# Editing a minibinder against an MmcQ/YjbR family protein

A phenylalanine stands out from one helix of the target, its ring surrounded by hydrophobic, acidic and polar neighbors. The target is an MmcQ/YjbR family DNA-binding protein from Eubacteriales, and the binder is a helical miniprotein of 74 residues. Every structure and effect on binding here is a computed estimate, not a measurement.

Target sequence: MNATAKEVMEYCLTKKDAYIEYPFGEIPIVFKVRKKIFAELYPNPEDYKITLKCDMVLADFYREQYPSIVVRGYHCPPVQQPYRNTIWIDRINKEILFDMIDHSFLQVIKSLPKREQIDFSEYL

Starting binder: MAAEFTPEEEKVFRTLSKVLFRLGLFELLRRKRKRKKGKSLKALFKILRKIIREAVKAGVKNPSEIIKIVRKYL

A model of the two together, with the target as the first chain:
Amino acid sequence: MNATAKEVMEYCLTKKDAYIEYPFGEIPIVFKVRKKIFAELYPNPEDYKITLKCDMVLADFYREQYPSIVVRGYHCPPVQQPYRNTIWIDRINKEILFDMIDHSFLQVIKSLPKREQIDFSEYL
Amino acid sequence: MAAEFTPEEEKVFRTLSKVLFRLGLFELLRRKRKRKKGKSLKALFKILRKIIREAVKAGVKNPSEIIKIVRKYL
């Protein structure tokens, strides 16, 4: 696994109550909080990608701003794809990538019942 | 075609995107531009790039100052 992918995994795991699953063996590596996915890492050699949740408007802006690096997410049903981006992690500024991870985590937290969101107030 | 951000533009964009999301201002800006013209997100994106360029020109980086610029377009 390349250095960028290791940093991405470490960063995802800094999120409160984040944990890893391997639903299909080796690929993807799935990062969850409260049983919900906030990141899917596809660690294929020389083709490392991550799929993240994103506000639909912001998702479109990222795709327009970073063409051929940020694309509409395609590892999910078509109805979900406007709210997902797939990113080639070696082709983008890590600060932008980590912002996208932060945003994806927030999207998941905001989708939780209000009672559960209280436990994540430091992110809200 | 969107031009690549300069490093300074990218720093402002990072702050702007977080501010707009946390405050729910993406929806407000979209609604205001859509209502005037019934236009796509491209009109909103032009405004966002204008805000970024204005902030860079003014040397503004912090969220409070960026919000002041955003308010001009609300």
């Amino acid at each position: 696994m390349n250095a960028t992918a290791k940093e991405v995994m470490e960063y995802c795991l800094t999120k409160k109550d984040a944990y890893i699953e391997y639903p299909f063996g080796e690929i993807p590596i799935v990062f969850k909080v409260r049983k919900k996915i906030f990141a899917e890492l596809y660690p294929n050699p020389e083709d490392y990608k991550i799929t993240l949740k994103c506000d639909m408007v912001l998702a479109d802006f990222y795709r327009e701003q970073y063409p051929s690096i940020v694309v509409r997410g395609y590892h999910c049903p078509p109805v979900q794809q406007p709210y997902r981006n797939t990113i080639w992690i070696d082709r983008i500024n890590k600060e932008i990538l980590f912002d996208m991870i932060d945003h994806s985590f927030l999207q998941v937290i905001k989708s939780l019942p209000k009672r559960e969101q209280i436990d994540f107030s430091e992110y809200l | 075609m969107a031009a690549e951000f300069t490093p300074e533009e990218e720093k402002v964009f990072r702050t702007l995107s977080k501010v707009l999301f946390r405050l729910g201002l993406f929806e407000l800006l979209r609604r205001k531009r859509k209502r005037k013209k019934g236009k796509s997100l491209k009109a909103l994106f032009k405004i966002l790039r204008k805000i970024i360029r204005e902030a860079v020109k003014a040397g503004v980086k912090n969220p409070s100052e960026i919000i002041k610029i955003v308010r001009k377009y609300l």

That phenylalanine is target F61. Each step edits the best design so far and is judged against it, and only improvements are carried forward. Edited positions always belong to the binder.

## Step 1: F to K at position 45

Binder F45, on helix 3, rests against target D60, F61 and E64. For the lysine variant, the predicted strength of binding shrinks sharply. K45 still touches target D60 and F61 and forms salt bridges with D60 and E64. In this setting, the charge pairs apparently do not make up for the ring and the packing lost elsewhere.

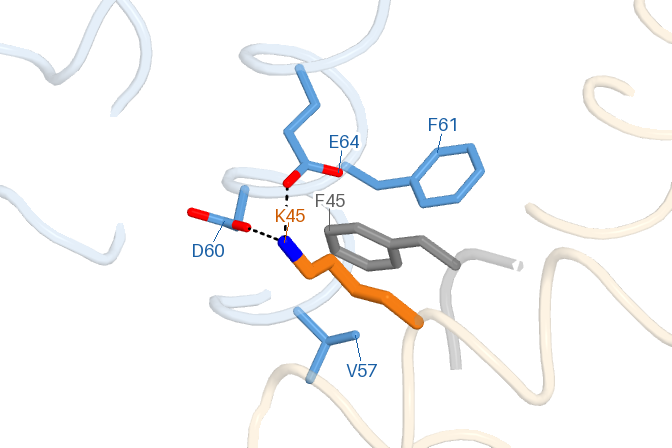
F to K at position 45, with the old side chain gray, the new one orange, and target V57, D60, F61 and E64 blue. The close-ups each come from a single predicted structure, whose polar contacts are dashed; the description keeps to bonds found in a majority of the models.

## Step 2: R to K at position 14, R to Y at position 30

Binder R14, on helix 1, pairs with target E95 and D99 and leans on I96, while binder R30, on helix 2, touches target V57. Following these edits, the binder is predicted to bind far more weakly. Y30 keeps its contact, but K14 loses target I96 and the D99 salt bridge. Arginine's broad charged group may span the acids better, though either edit could be responsible.

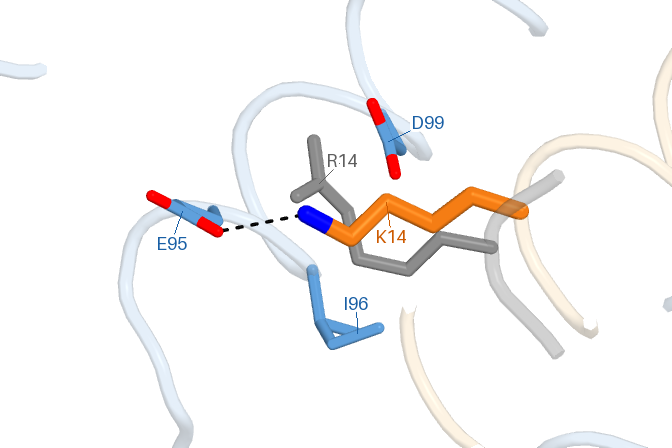
R to K at position 14, near target E95, I96 and D99.

## Step 3: E to I at position 10, L to W at position 48

Binder E10, on helix 1, hydrogen-bonds to target Y66 and N93 and touches I96. Binder L48, on helix 3, meets target F61. Introducing both edits is expected to lower binding greatly. Both new residues keep those packing partners, but isoleucine cannot make the hydrogen bonds. Their loss, tryptophan's bulk, or both may be the cause.

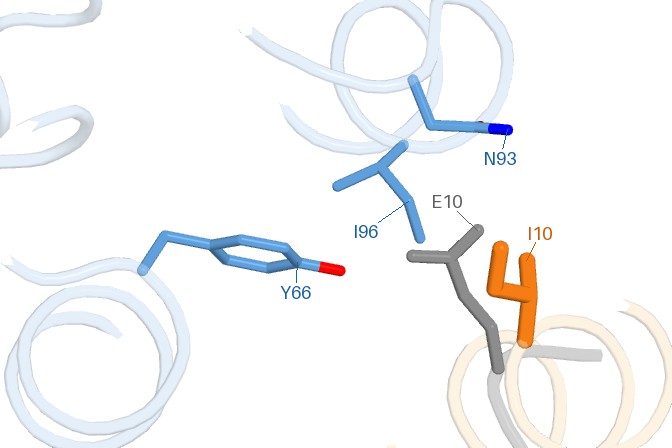
E to I at position 10, near target Y66, N93 and I96.

## Step 4: L to P at position 48

Binder L48 lies against target F61. If proline replaced it, predicted binding would be badly compromised. P48 still reaches the ring, but binder L41 leaves target V57 and D60. Proline lacks a backbone amide hydrogen and probably distorts helix 3.

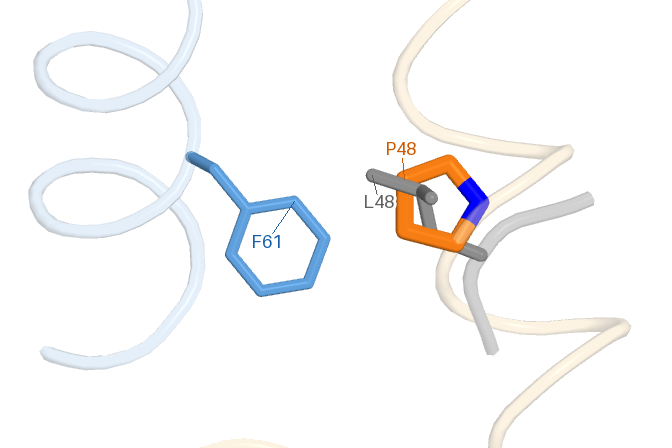
L to P at position 48, beside target F61.

## Step 5: F to L at position 5, N to S at position 62

Binder F5, in the opening loop, touches target F61 and Q65, while binder N62, in another loop, has no stable partner. Together the edits render the modelled binder far less sticky. It cannot be placed reliably on the target, so contacts offer no explanation.

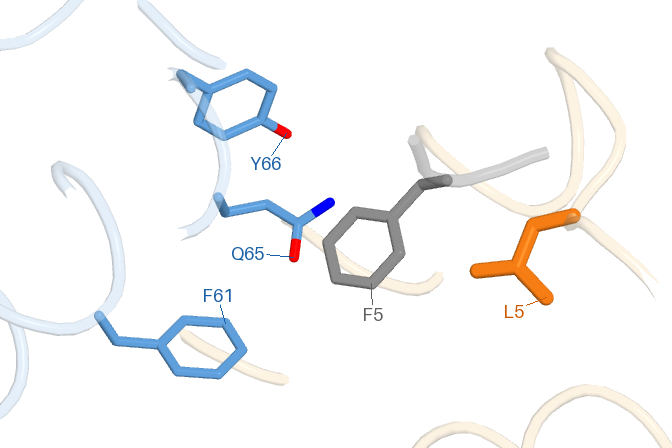
F to L at position 5, overlaid on the earlier pose, with target F61, Q65 and Y66.

## Step 6: F to V at position 13

Binder F13, on helix 1, sits among target F61, Y62 and I96. With valine in place, the target is predicted to be engaged much worse than by the best design so far. V13 reaches only target F61, which suggests it is too short to fill this hydrophobic patch.

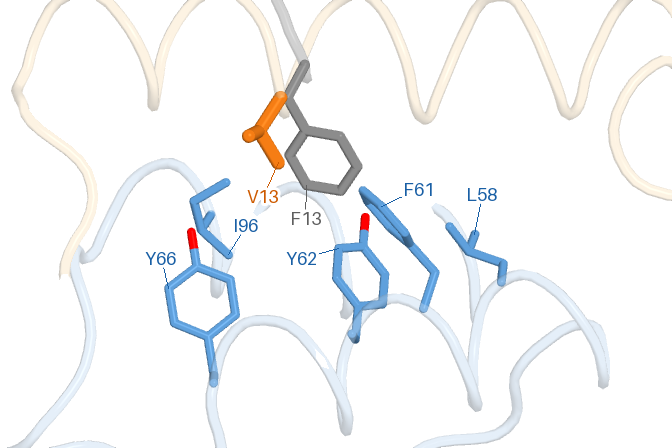
F to V at position 13, among target L58, F61, Y62, Y66 and I96.

## Step 7: R to Q at position 30

Binder R30 rests on target V57. For the glutamine variant, the computed strength of binding persists, and the edit is not kept. Q30 touches target M56 and V57, so this packing seems not to need a positive charge.

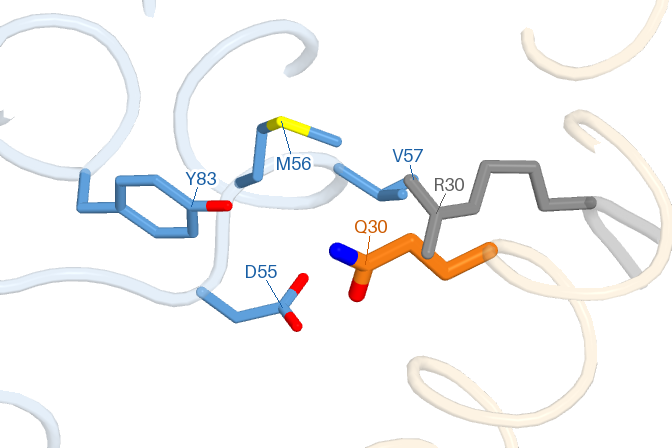
R to Q at position 30, with the old binder overlaid on the new pose, near target D55, M56, V57 and Y83.

## Step 8: F to A at position 21

Binder F21, on helix 1, spreads over target D55, H103, L106, Q107 and K110. Following the edit to alanine, the binder is predicted to bind about as strongly as before, so F21 stays. The ring's packing disappears, while binder A21 and R22 gain backbone hydrogen bonds to target K110, which may compensate. A well-connected residue is not always essential.

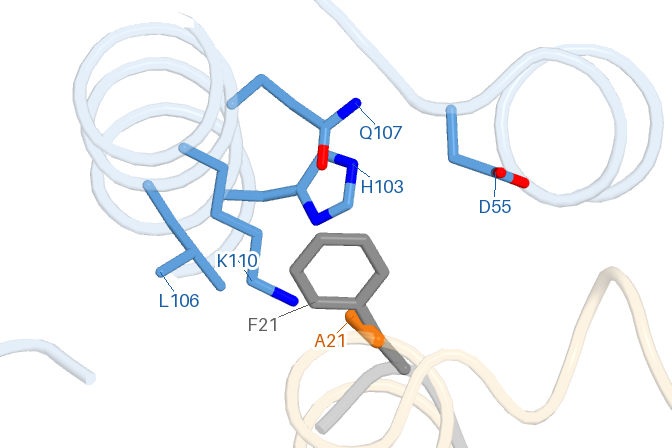
F to A at position 21, near target D55, H103, L106, Q107 and K110.

## Step 9: E to H at position 10

Binder E10 hydrogen-bonds to target Y66 and N93. Introducing histidine is expected to lower binding steeply. H10 touches target N93 and I96 but makes neither bond. Isoleucine also loses them, and this lone edit points more directly to the value of the carboxylate.

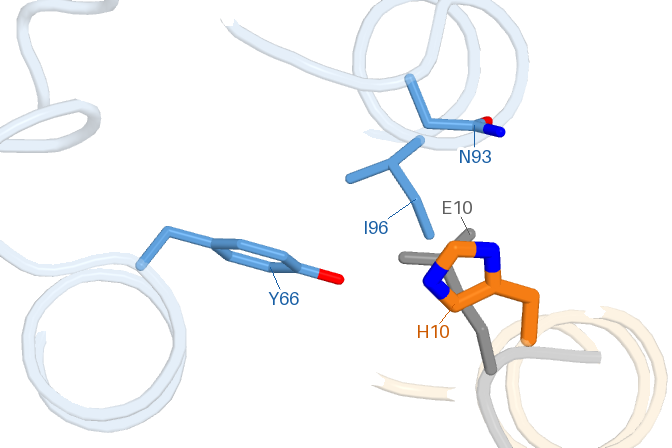
E to H at position 10, near target Y66, N93 and I96.

## Step 10: F to L at position 5, K to E at position 72

Binder F5 contacts target F61 and Q65, while binder K72, on helix 4, makes no lasting contact. If both edits were made, modelled binding would be compromised. L5 keeps target Q65 but loses F61, and E72 stays off the interface. The lost ring contact is a plausible cause, although the charge reversal may also matter.

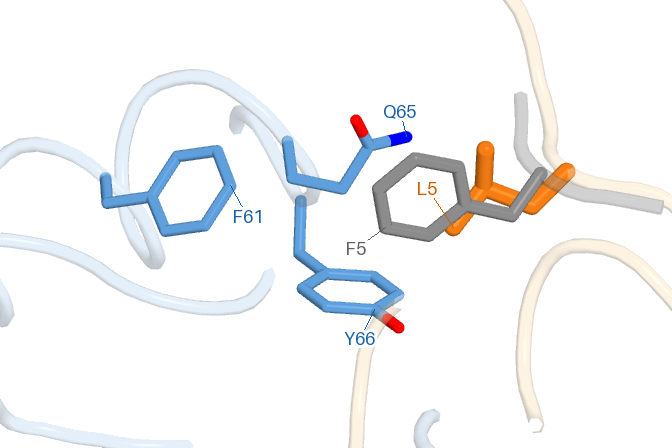
F to L at position 5, near target F61, Q65 and Y66.

## Step 11: K to N at position 18, F to S at position 21

Binder K18, on helix 1, forms a salt bridge with target D99, and binder F21 covers the area around target H103. These edits leave the modelled binder about as sticky as before and are set aside. N18 loses contact, while S21 hydrogen-bonds to target H103 and, through the backbone, K110. The new bonds may offset the losses.

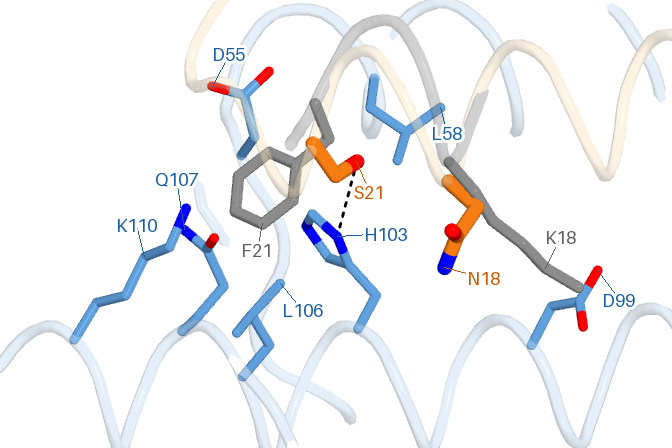
K to N at position 18 and F to S at position 21, with target D55, L58, D99, H103, L106, Q107 and K110.

## Step 12: A to G at position 3, E to K at position 10

Binder A3, in the opening loop, makes a backbone hydrogen bond to target Q65, and binder E10 bonds to target Y66 and N93. With both edits in place, predicted engagement is far worse than for the best design so far. No dependable bound arrangement emerges. Losing the carboxylate fits the earlier steps, but glycine's flexibility could contribute.

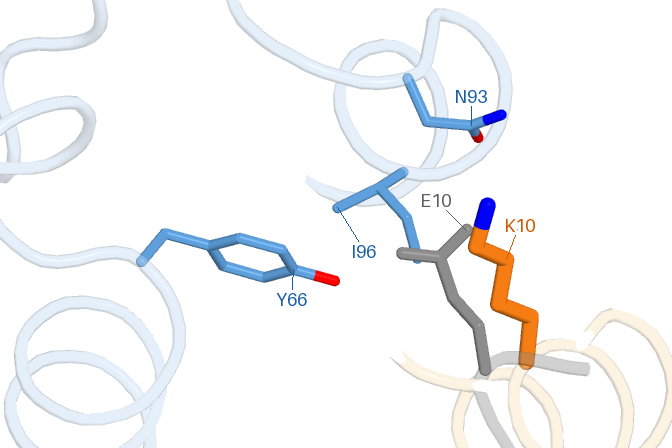
E to K at position 10, with target Y66, N93 and I96.

## Step 13: S to Q at position 17

Binder S17, on helix 1, only grazes target L58 and Y62. For the glutamine variant, the predicted strength of binding grows, making it the best design so far. Q17 settles against target L58, so the longer side chain probably fills space that serine leaves open.

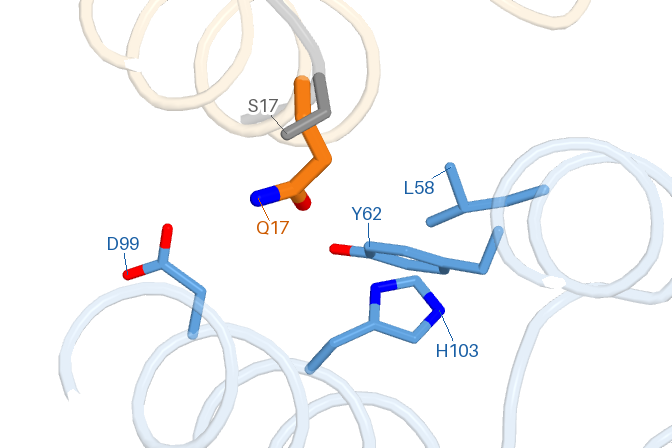
S to Q at position 17, near target L58, Y62, D99 and H103.

## Step 14: F to L at position 5

In the design carrying Q17, binder F5 still touches target F61 and Q65. Following the edit to leucine alone, the binder is predicted to bind far more weakly. L5 keeps only target Q65, and binder L48 also loses target F61. Leucine apparently cannot replace the reach and flat face of the ring.

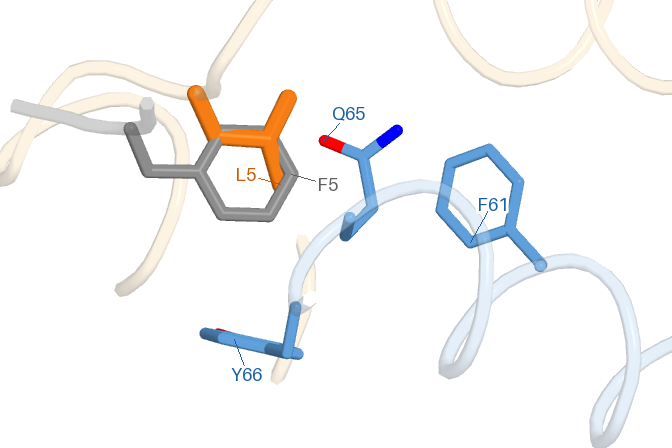
F to L at position 5, beside target F61, Q65 and Y66.

## Step 15: A to K at position 3, F to K at position 45

Binder A3 makes its backbone bond to target Q65, and binder F45 now covers target V57, D60, F61 and E64. Introducing both lysines is expected to raise binding, and both are carried forward with Q17.

K3 keeps the backbone bond. K45 touches target D60 and F61 and forms salt bridges with D60 and E64, while binder R22 gains contacts with target E122 and Y123. The same salt bridges accompany a large loss in step 1, so they cannot explain the gain alone. K3 may suit the acidic surface, or Q17 may change what position 45 tolerates, but no variant separates these ideas.

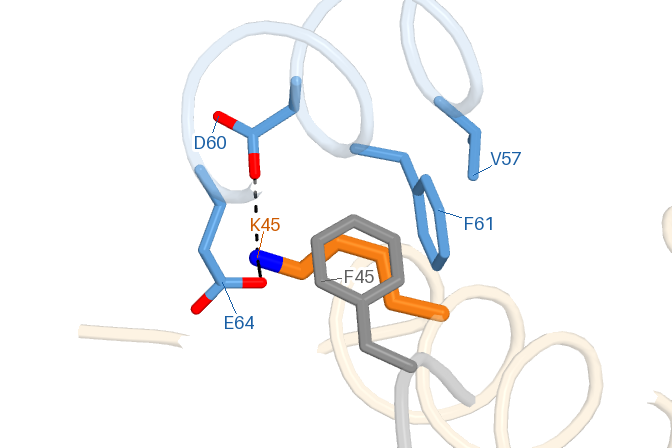
F to K at position 45, near target V57, D60, F61 and E64.

## Step 16: E to I at position 4, L to V at position 28

Binder E4, in the opening loop, just brushes target Q65, and binder L28, on helix 2, has no regular partner. The edits render the modelled binder less sticky. I4 gains contacts with target F61, E64 and Q65, yet binder K3 loses its bond to target Q65, and binder E10 loses target N93 and I96. Those losses may outweigh the gains, or valine may unsettle helix 2.

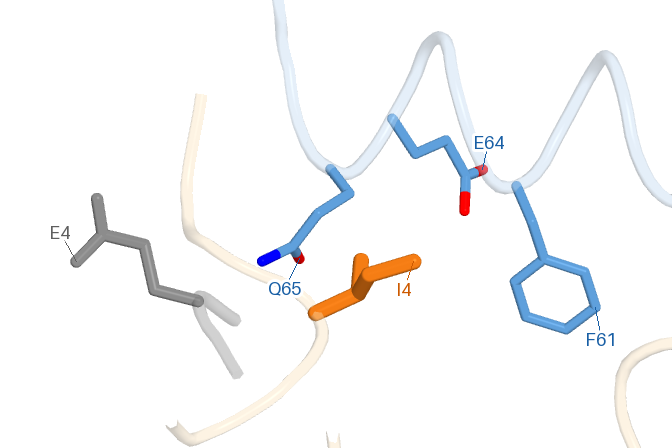
E to I at position 4, with the old binder overlaid on the new pose, near target F61, E64 and Q65.

## Step 17: K to D at position 39, L to V at position 44

Binder K39 sits in a loop with no persistent target contact, and binder L44, on helix 3, touches target V57. If both edits were made, predicted binding would be severely compromised. Neither new residue holds the target, and the binder docks differently. Shorter reach at position 44 or added negative charge against an acidic target could be responsible.

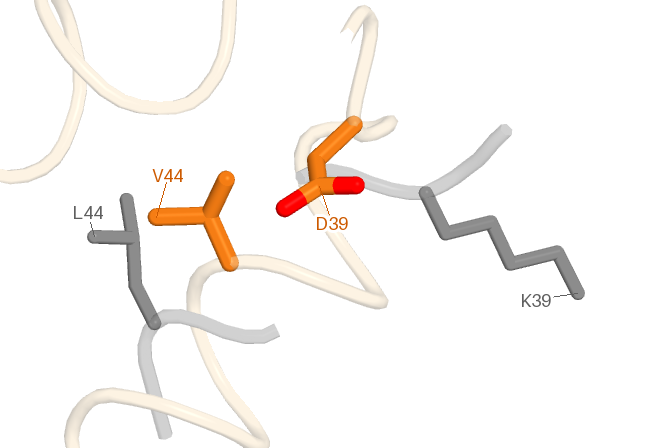
K to D at position 39 and L to V at position 44, with the old binder overlaid on the new pose.

## The final design

The best design overall comes from step 15 and carries A to K at position 3, S to Q at position 17 and F to K at position 45. It is predicted to bind far better than the start, with a confidently modelled interface.

Final binder: MAKEFTPEEEKVFRTLQKVLFRLGLFELLRRKRKRKKGKSLKALKKILRKIIREAVKAGVKNPSEIIKIVRKYL

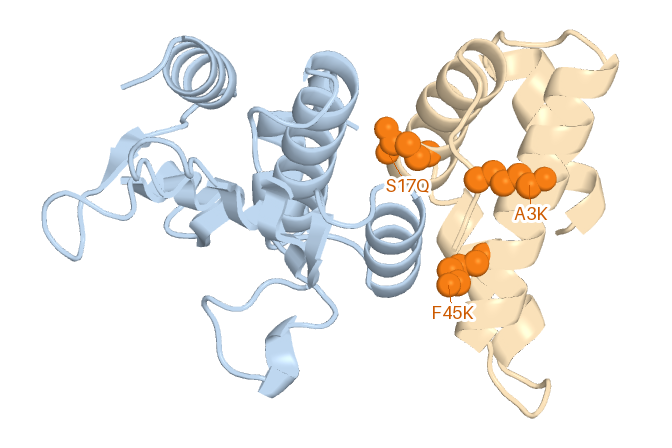
The final complex, with the target pale blue, the binder pale orange and the changed side chains as orange spheres.

## What this target wants

The predictions favor enclosing target F61 with phenylalanines at binder positions 5 and 13, supported by leucine at 48. They favor glutamate at 10 for target Y66 and N93, and glutamine at 17 to reach target L58. Paired edits suggest, less firmly, keeping arginine at 14 for target E95 and D99, and leucine at 44 for target V57.

Lysine at 45, facing target D60 and E64, is favored only in the design that also has binder K3 and Q17. Positions 18, 21 and 30 appear more forgiving, each accepting a neutral polar residue. The predictions argue against smaller aliphatic residues at 5 or 13, removing the carboxylate at 10, and proline at 48 within helix 3.